# Fitting a minibinder to the acids and tryptophans of a DUF5071 protein

This site on a DUF5071 domain-containing protein mixes tryptophans with aspartates and glutamates. Tryptophan rings offer broad surfaces to cover, whereas acidic groups are costly to take out of water unless they find a polar partner. A binder has to accommodate both at close quarters.

Target sequence: MIDVKGLIPRDKHDLDAVTTIQEAGYPAIAPILDELMEWTADGNWPVAHPLARFLSTLGRPIIEPVLRVLRGDDPTFKYFCLVTIVSALPVDVLKALESDLRRLAVNPSRWDKAEGVHEEAEAALLRLRS

Starting minibinder, 88 residues: MKVIEFEYEGEIGHLLAKKLPGDHVRVVVKASEKALKEIVEKLEKIKKELGLGDIFVDFKKKSAIMVMPKKKYEEFLKKFKKYVKNLN

Co-folded model of the target and the binder:
Amino acid sequence: MIDVKGLIPRDKHDLDAVTTIQEAGYPAIAPILDELMEWTADGNWPVAHPLARFLSTLGRPIIEPVLRVLRGDDPTFKYFCLVTIVSALPVDVLKALESDLRRLAVNPSRWDKAEGVHEEAEAALLRLRS
Amino acid sequence: MKVIEFEYEGEIGHLLAKKLPGDHVRVVVKASEKALKEIVEKLEKIKKELGLGDIFVDFKKKSAIMVMPKKKYEEFLKKFKKYVKNLN
């Protein structure tokens, strides 16, 4: 059996790791899912967007990892999570985030507001109103 | 996440630091647009002195973002504090 901890990117340029992660797929990478989320925390890293796109395809398993970010204390990570993962979620998965998206849109913290998290949360809510 | 409150030429700003994977630190500097324009010039000097990566500036968000190796963060902070007054 493959050691999935060995699939975690070694640095911000480790695109080969992202390819291997995509090929292994879910549920094989389930034990490292939170680590993979952390590697999307800076959208300027080369691994972040391809990894975020892969994570956005997982369906319901991505809900709790995303909620941990949206409920956390890192406004920059929230912003990137909204623009790179949440933005690509199918509507049926996105619905599971609705109450947290409403909270971020209506009642952002000072730092969430300064980072534009509330605006991105509202954009996601618009996708739910159709 | 660490929040450092500072003063630059009479205006309050903030430096937010968060650990990223791979032994890196993301630094976000928040300040008024006027102060940020001058602060970015200081950040460019520090970037050059320490061999740091690019500075991503968004004047509408009033932010400058830098990511650096964790081992360079303390020296970065010492140099940054020479340009601002640390309030905490």

The binder meets the target mainly through its β-strands. They span a patch around the target's Trp45, a central stretch containing the target's Asp73 and Asp74, and a patch around the target's Trp111 and Glu115.

All structures and changes in binding described here are computed, and none has been checked by experiment. Each design makes a single edit to the current lead, the best binder up to that point, and is compared with it.

## The Trp45 patch and central aspartates of the target

Introducing proline in place of Leu20 lowers the binder's predicted affinity. The leucine, on the second strand, rests against the target's Trp45, and the proline variant cannot be placed reliably on the target. Proline lacks a backbone NH and restricts the chain's geometry, so it may distort the strand as well as remove a nonpolar contact. The starting design remains the lead.

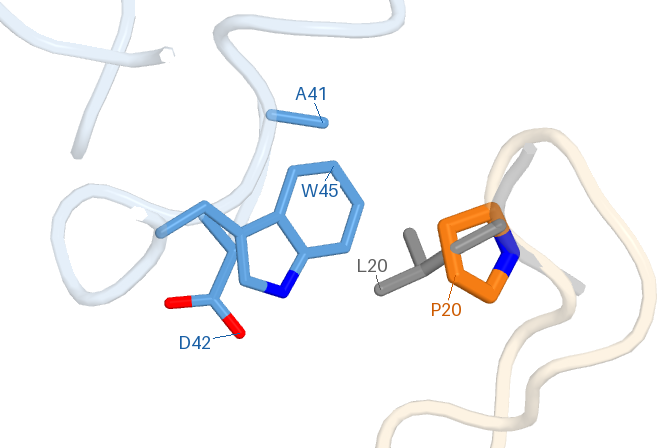
Proline in place of Leu20 near the target's Ala41, Asp42 and Trp45, with the old side chain gray, the new one orange and target residues blue. Only one of the repeated predictions is pictured each time, with dashes for its possible hydrogen bonds; the description keeps to bonds found in a majority of the models.

With asparagine in place of Lys18, the binder is predicted to outperform the current lead by a wide margin. The lysine, also on the second strand, forms a salt bridge with the target's Asp73 and touches its Asp74. Asparagine keeps only the Asp74 contact, while the binder's Met1 now reaches the target's Trp111 and the binder's Lys30 reaches the target's Ala114. The shorter, neutral side chain may let the sheet settle more favorably, outweighing the lost salt bridge. This design becomes the lead.

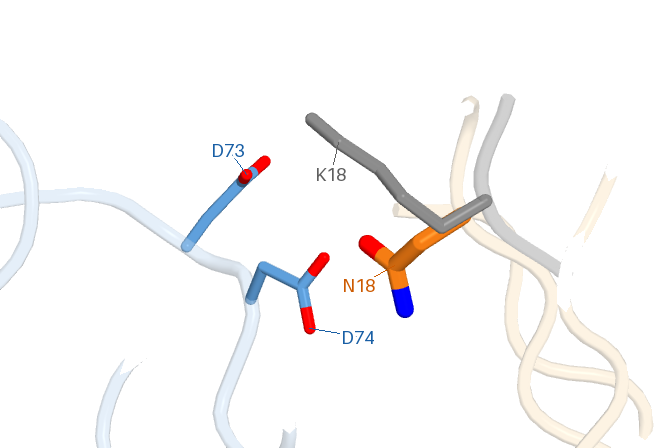
Asparagine in place of Lys18, beside the target's Asp73 and Asp74.

Following an edit that puts glutamate in place of Arg26, the target is expected to be bound far more weakly. From the third strand, arginine pairs with the target's Asp74, hydrogen bonds to the backbone of its Ala41 and lies against its Thr76. The variant yields no trustworthy binding arrangement. Glutamate cannot donate that hydrogen bond, and its negative charge probably repels the aspartate. Arginine stays.

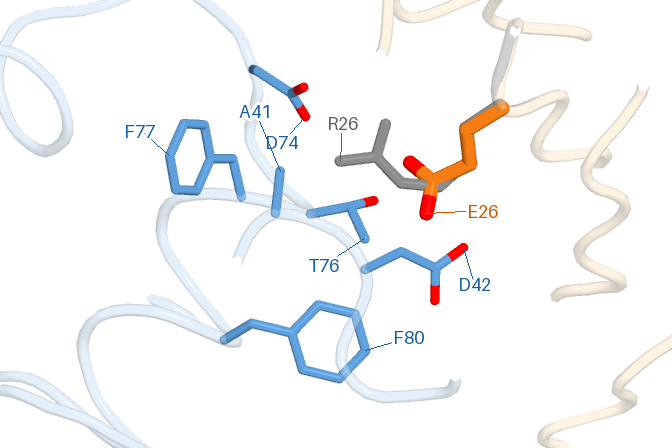
Glutamate in place of Arg26, overlaid on the earlier design's pose, with target residues including Ala41, Asp74 and Thr76.

The complex bearing arginine in place of the binder's His24 is likely much looser than that of the current lead. The third-strand histidine sits against the target's Trp45. Arginine finds no lasting partner, and the binder's Pro21 also loses touch with that tryptophan. A compact ring seems to suit this spot better than a long, positive side chain, even on an acidic target, and the edit is dropped.

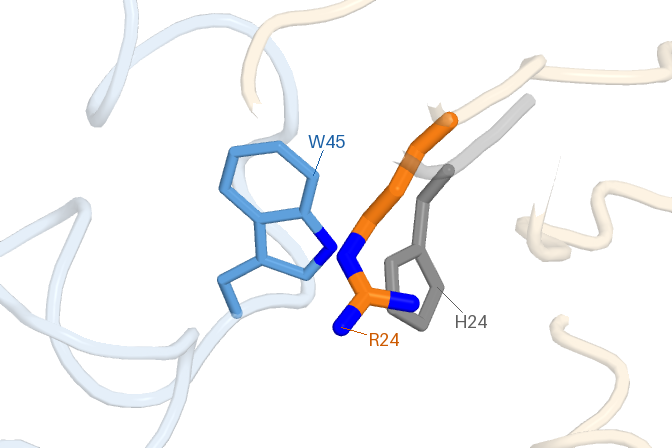
Arginine in place of His24, shown with the target's Trp45.

## Around the target's Trp111 and Glu115

Grafting tyrosine in place of Lys30 onto the current lead improves its modelled grip. At this third-strand position, both side chains contact the target's Trp111 and Ala114, but tyrosine exchanges the salt bridge to the target's Glu115 for a hydrogen bond. The binder's Met1 loses its contact with the target's Trp111. The aromatic ring plausibly covers the patch better while still offering the acid a polar partner. Tyr30 is carried forward with Asn18.

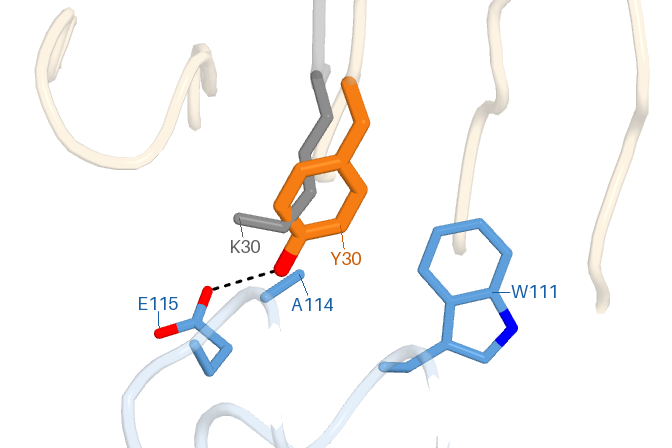
Tyrosine in place of Lys30, with the target's Trp111, Ala114 and Glu115.

Predicted binding deteriorates with histidine in place of Lys61. Reaching from a loop, the lysine lies along the target's Glu115, forming a salt bridge with its side chain and a hydrogen bond with its backbone. Histidine still touches that residue but hydrogen bonds to the target's Glu119 instead. This apparently does not make up for lysine's reach and dependable charge, so the lead keeps Lys61.

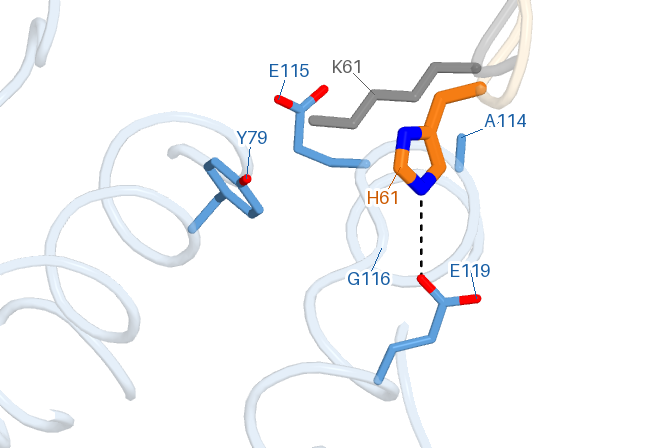
Histidine in place of Lys61, among target residues including Tyr79, Glu115 and Glu119.

Introducing isoleucine in place of His14 reduces the computed affinity. Either second-strand residue touches the target's Trp111, while contact with the target's Pro75 passes from the binder's Met1 to its Leu16. These contacts do not clearly explain the loss, although a flat ring may fit the tryptophan better than a branched chain. Histidine is retained.

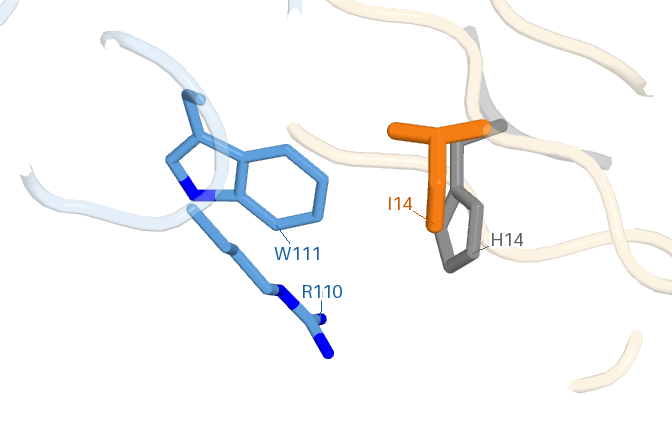
Isoleucine in place of His14, next to the target's Arg110 and Trp111.

## The binder's second helix

With glutamate in place of Lys71, the binder roughly matches the current lead in predicted binding. Neither residue makes a sustained contact with the target, which probably explains why reversing the charge matters so little here. The edit is not kept.

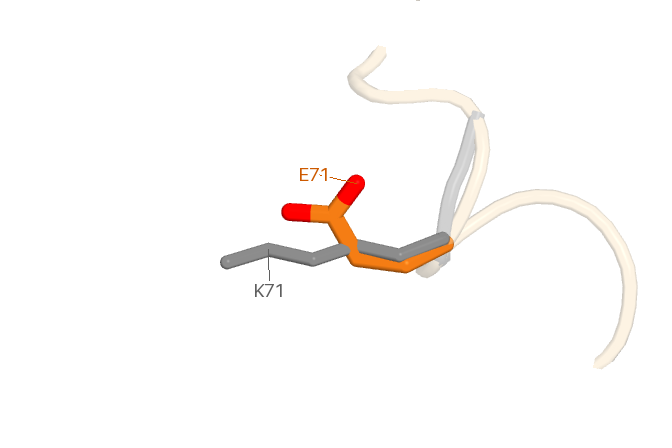
Glutamate in place of Lys71, with no target residue near enough to draw.

## Around the target's Asn44 and Trp45

Once lysine is in place of Pro21, the target is expected to be held less well. This second-strand proline nestles against the target's Glu38, Trp39 and Trp45, whereas lysine touches only the glutamate. Losing both tryptophans probably costs more than is gained from added contact between the binder's Tyr30 and the target's Glu115. Proline stays, and the contrast with position 20 shows how much its value depends on location.

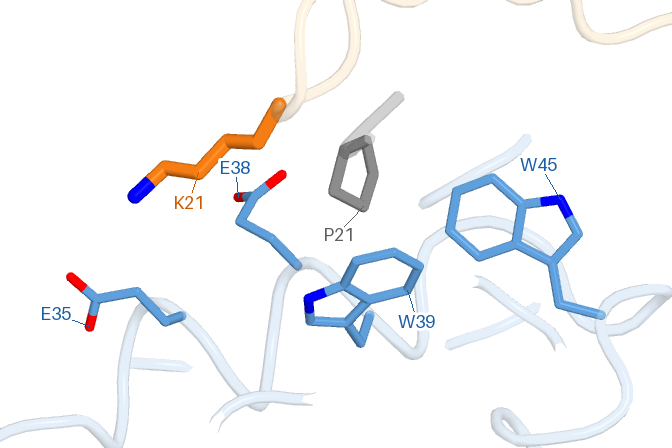
Lysine in place of Pro21, with the target's Glu35, Glu38, Trp39 and Trp45.

The complex formed with serine in place of the binder's Val67 is predicted to be tighter. Valine, on the fifth strand, simply leans on the target's Trp45. Serine preserves that contact and adds a hydrogen bond to the same residue, a reminder that tryptophan has polar atoms too. The binder's Leu20 also gains contact with the target's Asp42, and Tyr30 of the binder settles against the target's Glu115. The new bond and these adjustments may together explain the gain, and Ser67 joins the lead.

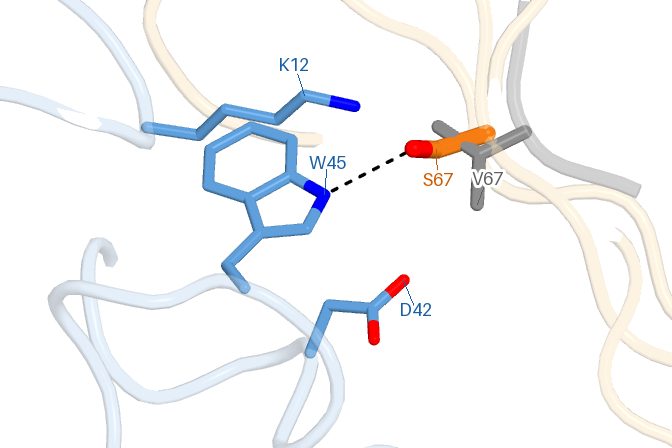
Serine in place of Val67, near the target's Lys12, Asp42 and Trp45.

Grafting glutamine in place of Ile65 onto the current lead leaves its modelled grip about the same. The fifth-strand isoleucine only grazes the target's Asp42, Asn44 and Thr76, while glutamine hydrogen bonds to that asparagine. The bond may merely repay the cost of taking the amides out of water. Isoleucine remains.

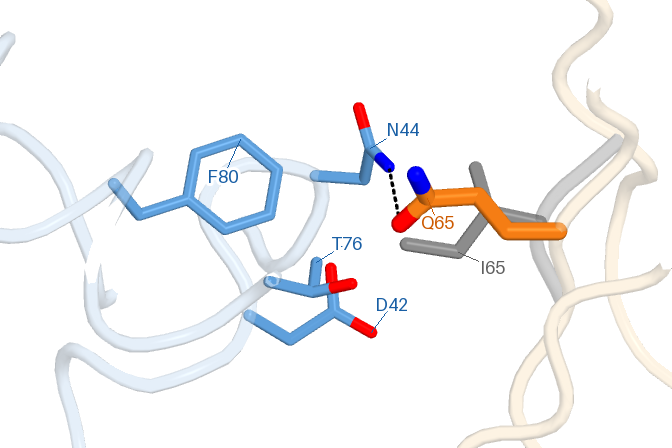
Glutamine in place of Ile65, with the target's Asp42, Asn44, Thr76 and Phe80.

## The binder's first and fourth strands

Computed binding remains comparable with tryptophan in place of Tyr8. Neither ring engages the target steadily from this first-strand position, so the extra surface presumably goes unused. The lead is unchanged.

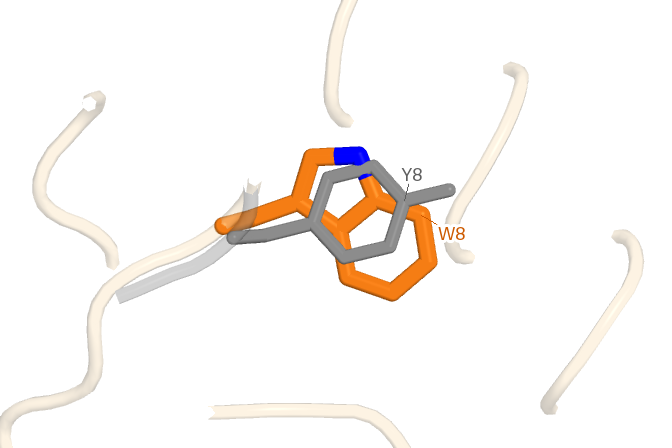
Tryptophan in place of Tyr8, with no target residue within drawing range.

Introducing tryptophan in place of Phe56 keeps the predicted affinity near that of the current lead. Both fourth-strand rings lie against the target's Asn44, and the larger one finds no further partner. Phenylalanine appears sufficient and is kept.

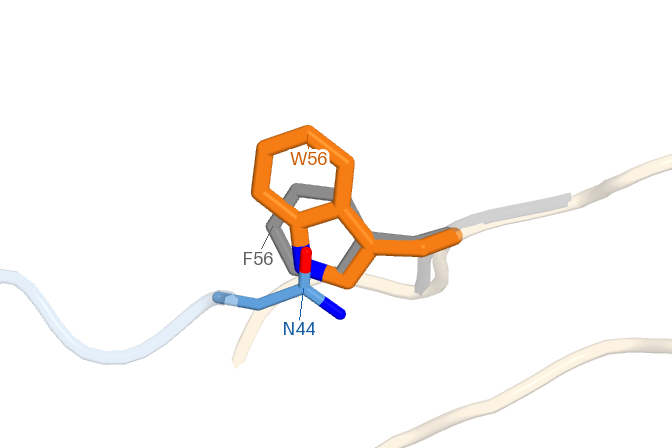
Tryptophan in place of Phe56, beside the target's Asn44.

## Along the binder's second strand

With arginine in place of Lys19, the binder is predicted to perform about as well as the current lead. Each residue only brushes the target's Asp74, so exchanging one positive group for another probably changes little. The edit is set aside.

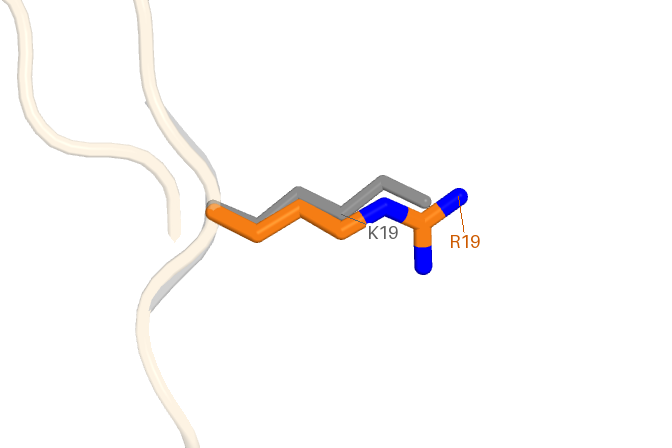
Arginine in place of Lys19, with no target residue close enough to be shown.

Following a switch to isoleucine in place of Leu16, the expected hold on the target is essentially unchanged. Both isomers meet the target's Trp111, suggesting that this contact tolerates different branching. The lead retains leucine.

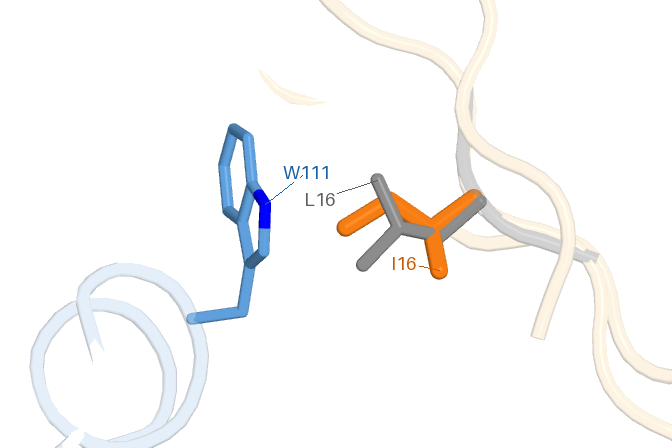
Isoleucine in place of Leu16, alongside the target's Trp111.

The complex with valine in place of the binder's Leu20 is predicted to be looser. In the current lead, leucine spans the target's Ala41, Asp42 and Trp45, but valine reaches only the tryptophan. The binder's His24 also loses contact with that tryptophan, its Ser67 loses the hydrogen bond to it, and its Arg26 no longer bonds to the backbone of the target's Ala41. Together with the proline result, this suggests that leucine's length and shape help seat the neighboring residues. Leucine stays.

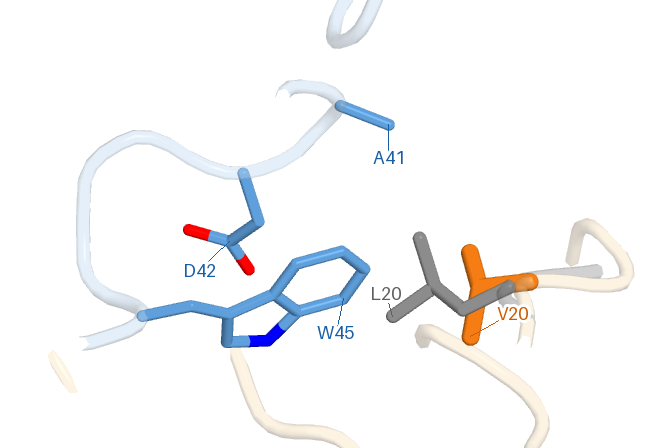
Valine in place of Leu20, with the target's Ala41, Asp42 and Trp45.

## The whole interface

The best design overall carries asparagine in place of Lys18, tyrosine in place of Lys30 and serine in place of Val67. It is predicted to bind far better than the starting design, and its interface is modelled with confidence.

Final sequence: MKVIEFEYEGEIGHLLANKLPGDHVRVVVYASEKALKEIVEKLEKIKKELGLGDIFVDFKKKSAIMSMPKKKYEEFLKKFKKYVKNLN

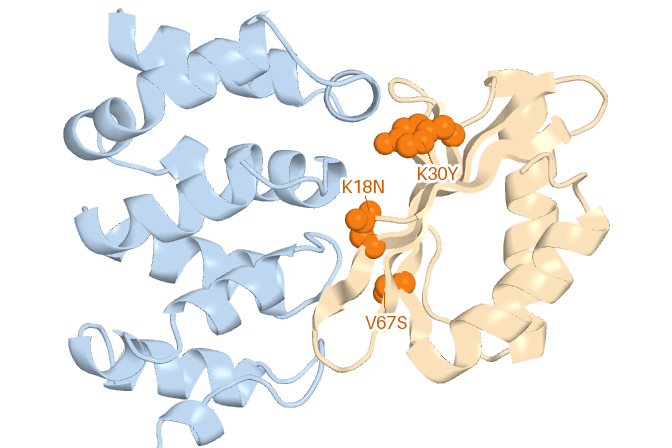
The final complex, with the target pale blue, the binder pale orange and the side chains that differ from the start as orange spheres.

Around the target's Trp45, the predictions favor a closely fitted group of binder residues: leucine at 20, proline at 21, a histidine ring at 24 and a small hydrogen-bonding serine at 67. Opposite the central aspartates, they favor arginine at binder position 26 and a short, neutral asparagine at 18. Near the target's Trp111 and Glu115, the preferred binder has histidine at 14, leucine or isoleucine at 16, tyrosine at 30 and lysine at 61.

The edits tried at binder positions 8, 19, 56, 65 and 71 make little predicted difference. The predictions argue against proline or a shorter side chain at 20, an acid at 26, isoleucine at 14 and histidine at 61. They also disfavor trading the tryptophan contacts at 21 and 24 for long, positive side chains, however acidic the target looks.